The target was an acyl-CoA thioester hydrolase from Xanthomonadales, or possibly one domain of it: MSAIDEGIGAVALPLLARVPMAVRWGDLDAFNHVNNAAFLVYAQEARLAWLAGVEGAWFDETMMPVVAAAQVNYRRQLAWPARIAVELATKRMGNSSVTIAHRIVDEHDATVVYADGEVVMVWIDPASGRSVPLPPAIRAACQSSLESGATTSK

The starting design was a 68-residue minibinder: SDLDRVEAELARELPLNPFEREILSTQFRIVRRAREEGVSLDELARRMSGLDGFSGLFRPVIERLRAS

Modelled complex:
Amino acid sequence: MSAIDEGIGAVALPLLARVPMAVRWGDLDAFNHVNNAAFLVYAQEARLAWLAGVEGAWFDETMMPVVAAAQVNYRRQLAWPARIAVELATKRMGNSSVTIAHRIVDEHDATVVYADGEVVMVWIDPASGRSVPLPPAIRAACQSSLESGATTSK
Amino acid sequence: SDLDRVEAELARELPLNPFEREILSTQFRIVRRAREEGVSLDELARRMSGLDGFSGLFRPVIERLRAS
């Protein structure tokens, strides 16, 4: 038996994005630690930075992205000042949804993980409130991040 | 219109990059359509609540519209 972590069958996923950023003084709680809510904001900022580079239509009066679920696991306390990077990857892709995983790490040492988690983004038609198929631009961008060994459904 | 005025005010007040400005614009197009359909501001806020989790820009819109 090995000391290797056999419980996590993780495969290094191609990244959607790696977004470096600085912790802001306003992110801190009274104990000089980044408050838990700020980690969700870092992940949101990274997703916006990624989306700014996506070519093609993905947000208009007929299709809007919503965050349907969010999960964060807090691994290590983060203090100010610090530089971090948010690494995004596609974990799953459905007809109307994509699950985007994130890791929030030290900018210069990715083995130092402050938080990780995921969000489920769903596209909906604002007029009806019903889900719609993923915009082609989003499907294309997220497909490139899926691990090549994962079976892609048509 | 009052929606045009509020959009312009928010665009001046918030430190938006060009991409975020496009998101704000799209959000206002959705708001305009909903208003044309007679949707109250409260119902719109409920309908679109998940949008703020995406951009962080929807809550400022609702707050400003309630204040105007």

The site on the target comprised a helix bearing Arg47, Leu48 and Ala52, a loop from Trp58 to Thr62, a strand from Met64 to Val67, and a stretch from Met121 to Gly129. The binder faced it with its second and third helices and the loop that followed them. All structures and outcomes described here were computed, and none was measured.

The first trial combined p.Glu22Lys + p.Ala34Gly in the binder's second helix, where neither residue made steady contact with the target. The variant was predicted to gain affinity, and both edits were kept. The new residues made no steady contact either, but binder Val39 now met target Ala127, binder Arg47 met target Gly129, and binder Asp52 formed a backbone hydrogen bond with target Pro65. Contacts with target Leu51 disappeared. The binder may have settled into a different fit.

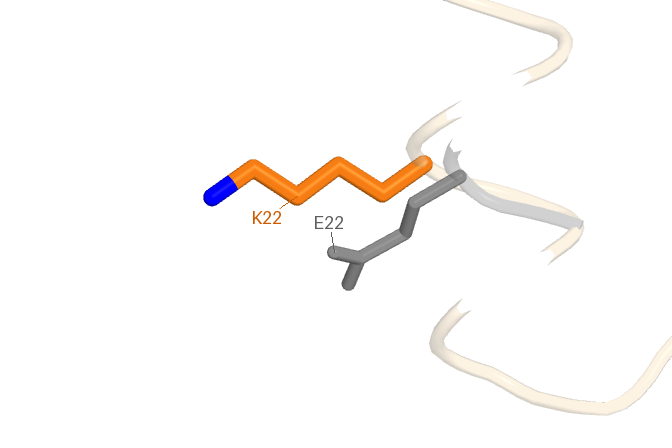
The site of p.Glu22Lys, with the old side chain gray and the new one orange; target residues, blue in these close-ups, are too distant to appear. These views use one predicted model apiece and draw its polar contacts as dashes; the text goes by what most predictions agree on, which may be fewer bonds.

Trial 2 introduced p.Gln27Met + p.Gly50Asn + p.Phe54Met. Binder Gln27 grazed target Phe59, while in the loop Gly50 shared a backbone hydrogen bond with target Val67 and Phe54 rested on target Leu48 and Trp58. Predicted binding increased, and all three edits were carried forward. Met27 and Asn50 behaved like their predecessors, whereas Met54 lay against target Phe59. A flexible, nonpolar side chain may have suited this hydrophobic patch, although its contribution was not isolated.

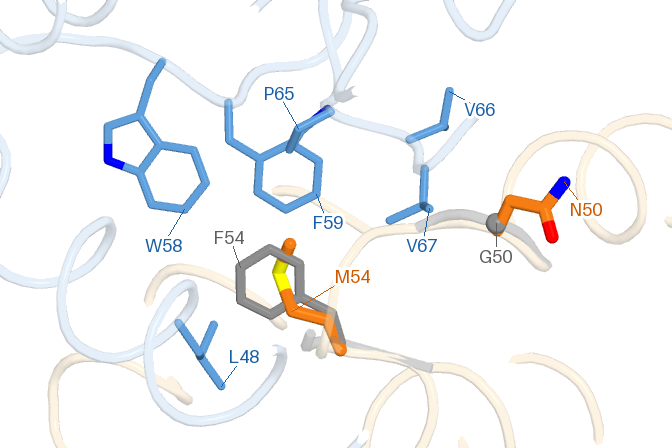
The edits p.Phe54Met + p.Gly50Asn beside target Leu48, Trp58, Phe59 and Pro65 to Val67.

Trial 3 tested p.Ile23Trp + p.Leu51Tyr. Both original residues touched target Phe59, and binder Leu51 also reached target Met64 and Pro65. The variant ranked far below the best design so far in predicted binding and was discarded. Trp23 still met Phe59, but Tyr51 did not, and binder Ile30 shifted from Phe59 to Met64. One or both rings probably crowded the surface.

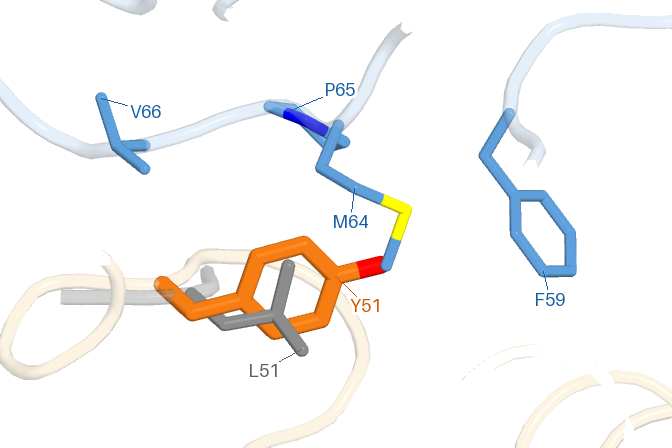
The edit p.Leu51Tyr beside target Phe59, Met64, Pro65 and Val66.

Trial 4 shortened the same loop leucine with p.Leu51Ala. The likely result was no change in binding, so leucine stayed. Ala51 only brushed target Met64, Pro65 and Val66, while binder Met54 gained contact with Pro65, perhaps compensating. Evidently a residue could touch much of the site and still be replaceable.

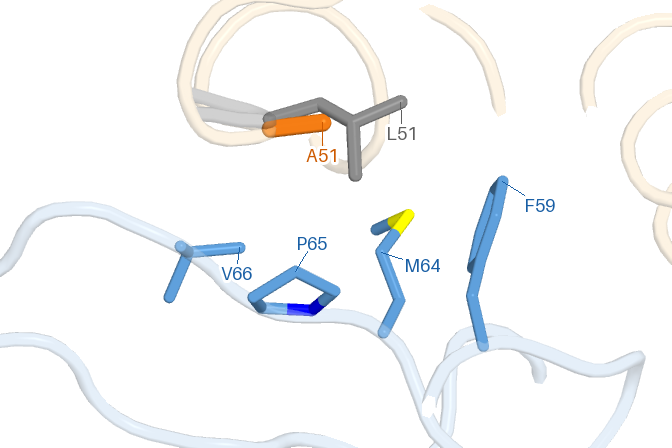
The edit p.Leu51Ala beside target Phe59, Met64, Pro65 and Val66.

In trial 5, p.Glu37Lys + p.Met48Gly altered a second-helix residue that grazed target Ala127 and a third-helix residue that lay on target Met64. The model suggested enhanced recognition of the target, and the pair was adopted. Lys37 and Gly48 made only faint contact, but binder Arg33 reached target Thr62, and binder Met54 added target Leu48 and Pro65. Removing bulk may have let these other side chains approach, though the charge reversal could also have mattered.

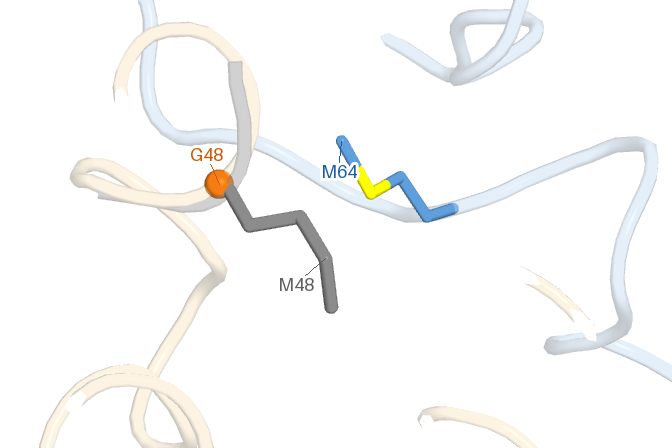
The edit p.Met48Gly beside target Met64.

Trial 6 applied p.Phe19Leu + p.Asp52Ala. Binder Phe19 sat against target Ala52 and Trp58. Binder Asp52 formed a salt bridge with target Arg47 and touched target Val67 and Met121. The variant was predicted to lose affinity and was dropped. Leu19 no longer reached Trp58, and the new alanine, though it kept the backbone bond to target Pro65, lost the bridge and its contacts with Val67 and Met121. Either the missing ring or the missing charge could explain the decline.

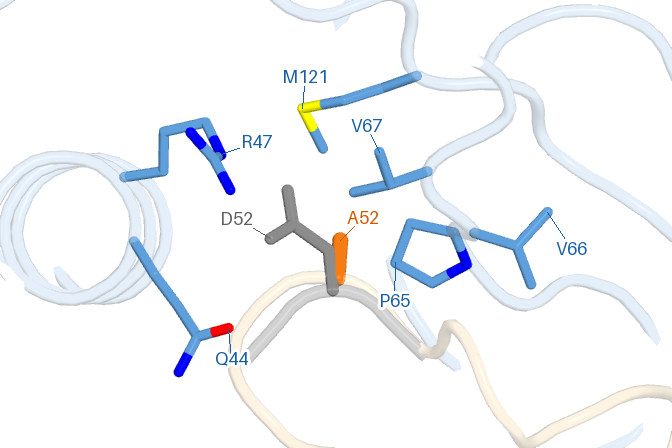
The edit p.Asp52Ala beside target Gln44, Arg47, Pro65 to Val67 and Met121.

Trial 7 comprised p.Ile23Ser + p.Arg29Glu + p.Arg47Lys. Binder Ile23 covered target Phe59, binder Arg29 formed a salt bridge with target Glu61, and binder Arg47 donated hydrogen bonds to the backbone of target Pro126 and Ala127. Computed binding decreased sharply, and none of the edits was retained. Ser23 and Glu29 scarcely reached their partners, and Lys47 kept the bond to Ala127 but not to Pro126. Nonpolar packing, charge pairing and hydrogen bonding had all been reduced, so the loss could not be assigned to one edit.

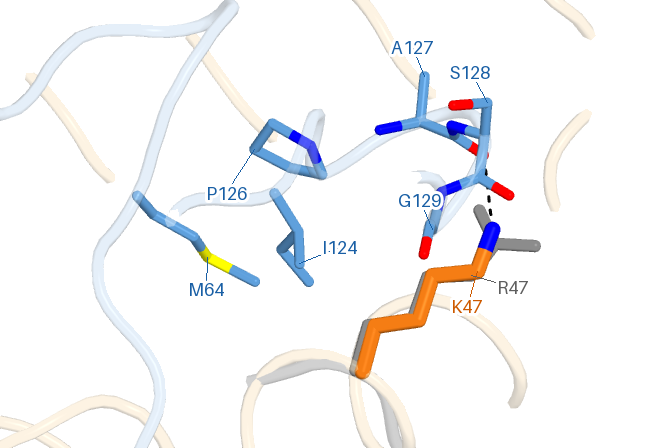
The edit p.Arg47Lys beside target Met64, Ile124 and Pro126 to Gly129.

Trial 8 revisited the residues facing target Phe59 and the Pro126 loop with p.Ile23Trp + p.Arg47Val. As a predicted binder, it fell far below the best design so far and was set aside. Val47 touched Pro126 but had no side-chain hydrogen-bond donor. Trp23 spread across target Trp58, Phe59 and Met64, while binder Ile30 and Leu51 lost Phe59. The broader reach of tryptophan may thus have come at its neighbors' expense.

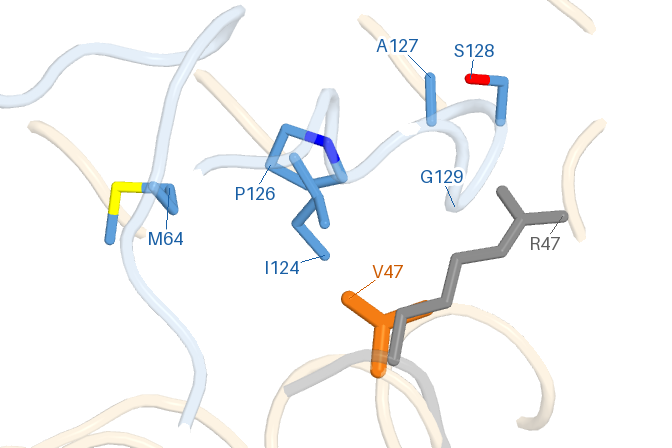
The edit p.Arg47Val beside target Met64, Ile124 and Pro126 to Gly129.

Trial 9 made the single edit p.Ile30Tyr, at a second-helix residue nestled among target Phe59, Glu61 and Pro126. Binding was expected to be much worse, so isoleucine remained. Tyr30 met target Met64 and Pro126 instead. Binder Arg33 lost its hydrogen bond to the Glu61 backbone, its contact with Thr62 and its salt bridge with target Asp125. The ring was probably too large for the space and disturbed this polar network.

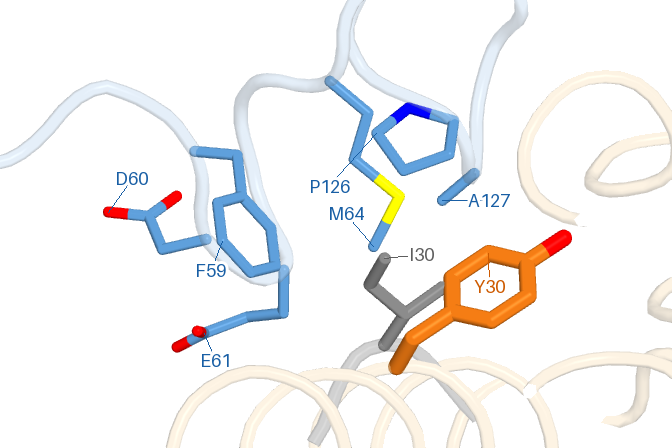
The edit p.Ile30Tyr beside target Phe59 to Glu61, Met64, Pro126 and Ala127.

Trial 10 changed the same isoleucine with p.Ile30Val. The model indicated essentially unaltered recognition, and the edit was not adopted. Val30 gave up target Phe59 but kept Glu61 and Pro126. The position appeared to tolerate a slightly smaller branched side chain much more readily than an aromatic one.

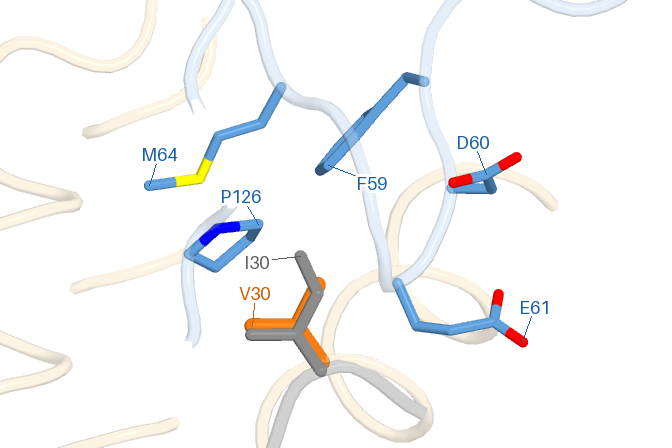
The edit p.Ile30Val beside target Phe59 to Glu61, Met64 and Pro126.

Trial 11 placed p.Pro60Gln in the binder's fourth helix, at a residue with no steady target contact. A gain in affinity was predicted, and the edit was kept. Gln60 was equally detached, so contacts did not explain the result. Proline lacks the backbone amide hydrogen that helices use, and replacing it may have steadied the fold.

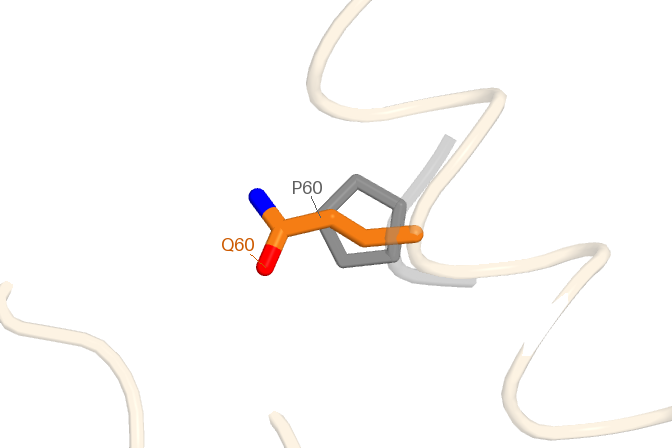
The site of p.Pro60Gln, with no target residue near enough to draw.

Trial 12 examined p.Asn50Val, at the loop residue whose backbone bonded to target Val67. Computed binding showed no real change, and asparagine stayed. Val50 preserved the bond and added contact with target Val66. The useful interaction here probably belonged to the main chain, which glycine, asparagine and valine all supplied.

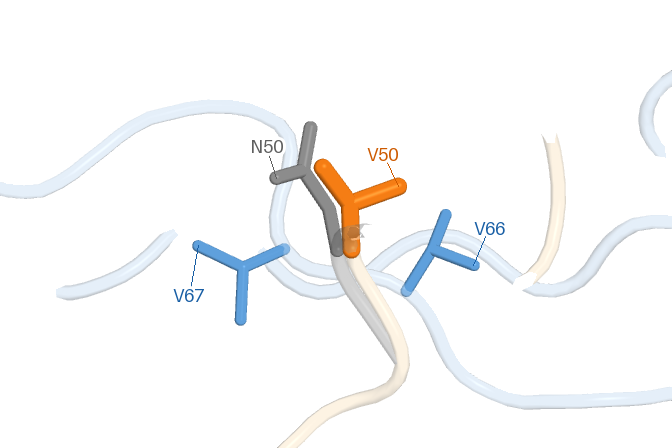
The edit p.Asn50Val beside target Val66 and Val67.

Trial 13 paired p.Leu44Asn + p.Met54Gln. Binder Leu44 leaned on target Pro126, and binder Met54 now spanned target Leu48, Trp58, Phe59 and Pro65. The variant's predicted binding placed it far behind the best design so far, and it was rejected. Asn44 made no steady contact, and Gln54 retained only Leu48. Amides are costly to bury without hydrogen-bond partners, which probably made one or both a poor match for these nonpolar surfaces.

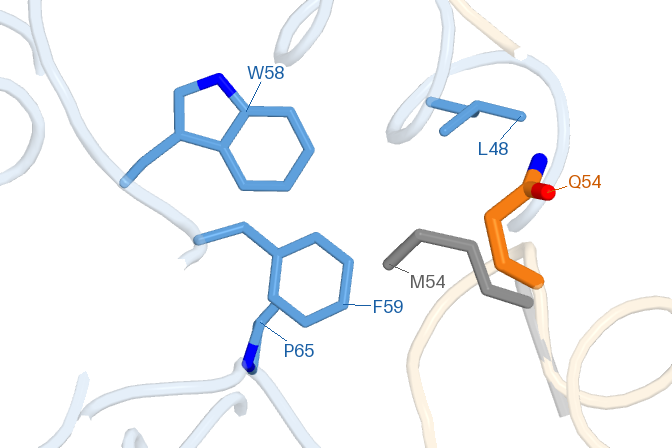
The edit p.Met54Gln beside target Leu48, Trp58, Phe59 and Pro65.

Trial 14 introduced p.Arg64Ala + p.Leu65Val in the binder's fourth helix, where neither residue steadily touched the target. Binding was expected to be about the same, and the pair was not kept. The replacements also stayed clear of the target, consistent with a minor role for these positions.

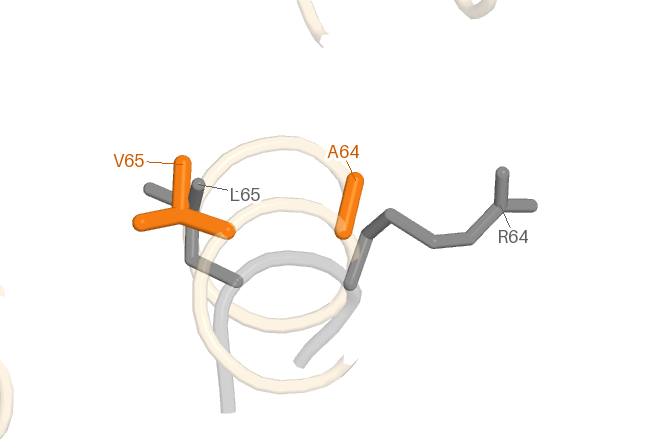
The sites of p.Arg64Ala + p.Leu65Val, with no target residue near enough to draw.

Trial 15 combined p.Ile30Val + p.Leu51Ile, at residues that both touched target Phe59. The model suggested no appreciable effect on recognition, leaving the best design so far in place. Val30 again lost Phe59, while Ile51 held Phe59 and Met64 but lost target Pro65. These conservative exchanges apparently preserved enough nonpolar packing.

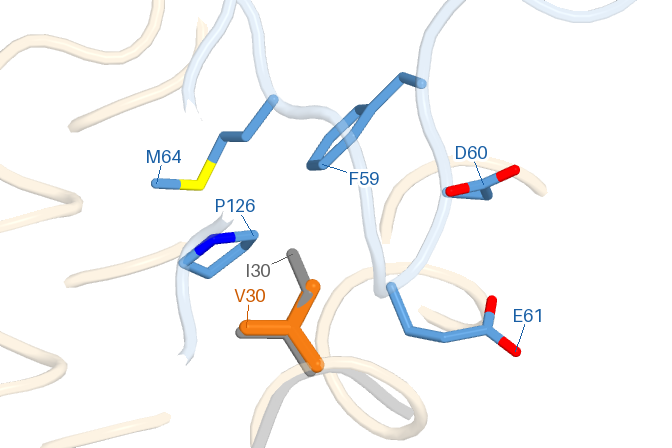
The edit p.Ile30Val beside target Phe59 to Glu61, Met64 and Pro126.

Trial 16 tested p.Phe19Tyr + p.Arg29Glu + p.Arg47Tyr, at the binder residues facing target Ala52 and Trp58, Glu61, and the Pro126 loop, respectively. A large loss of affinity was predicted, and the edits were discarded. Tyr19 kept only Trp58, Glu29 put a negative charge beside Glu61, and Tyr47 lay along Pro126 to Gly129 without the backbone hydrogen bonds. Repulsion and lost bonding were plausible causes, although neither was tested alone.

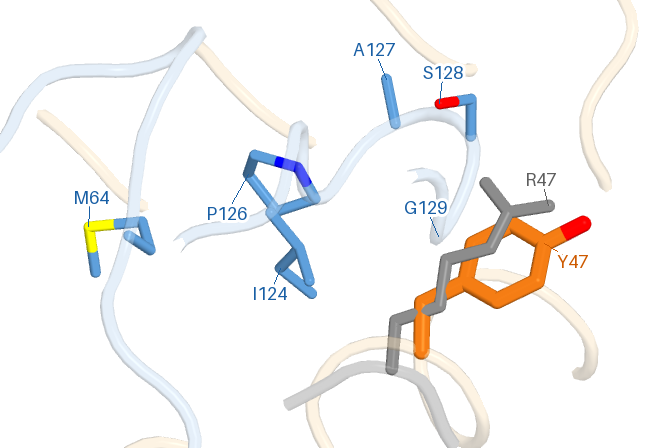
The edit p.Arg47Tyr beside target Met64, Ile124 and Pro126 to Gly129.

The best design overall came from trial 11 and carried p.Glu22Lys + p.Gln27Met + p.Ala34Gly + p.Glu37Lys + p.Met48Gly + p.Gly50Asn + p.Phe54Met + p.Pro60Gln. Its predicted binding was far better than that of the start, and its interface was modelled with confidence.

Its sequence was: SDLDRVEAELARELPLNPFERKILSTMFRIVRRGREKGVSLDELARRGSNLDGMSGLFRQVIERLRAS

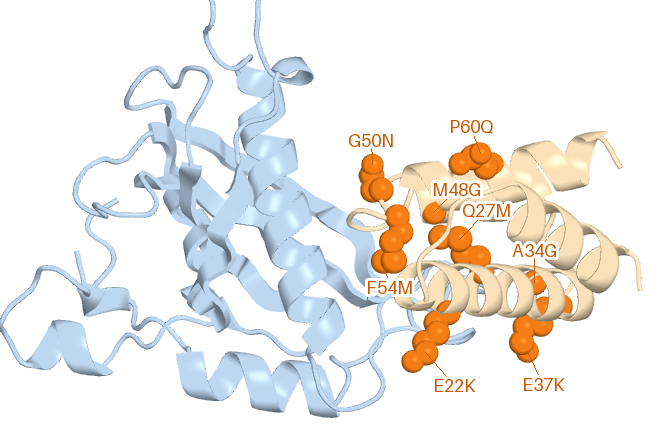
The final complex, with the target pale blue, the binder pale orange and side chains that differ from the start as orange spheres.

Overall, the predictions favored nonpolar side chains of fitting size around target Trp58, Phe59 and Pro126: binder Phe19, Ile23, Leu44 and Met54, with isoleucine or valine at position 30. Around this core they favored binder Arg29 opposite target Glu61, Arg33 near target Glu61 and Asp125, Arg47 bonding to the backbone of target Pro126 and Ala127, and Asp52 opposite target Arg47. The binder's loop also bonded to the target strand through the backbones of positions 50 and 52. Binder positions 50 and 51 tolerated some variety, and the best design had glycine at 48 and glutamine in place of proline at 60. The clearest thing to avoid was a bulky ring at binder position 30. On the evidence of combined edits only, the predictions also disfavored tryptophan or serine at 23, an acid at 29, polar residues at 44 and 54, and replacement of the binder's Arg47.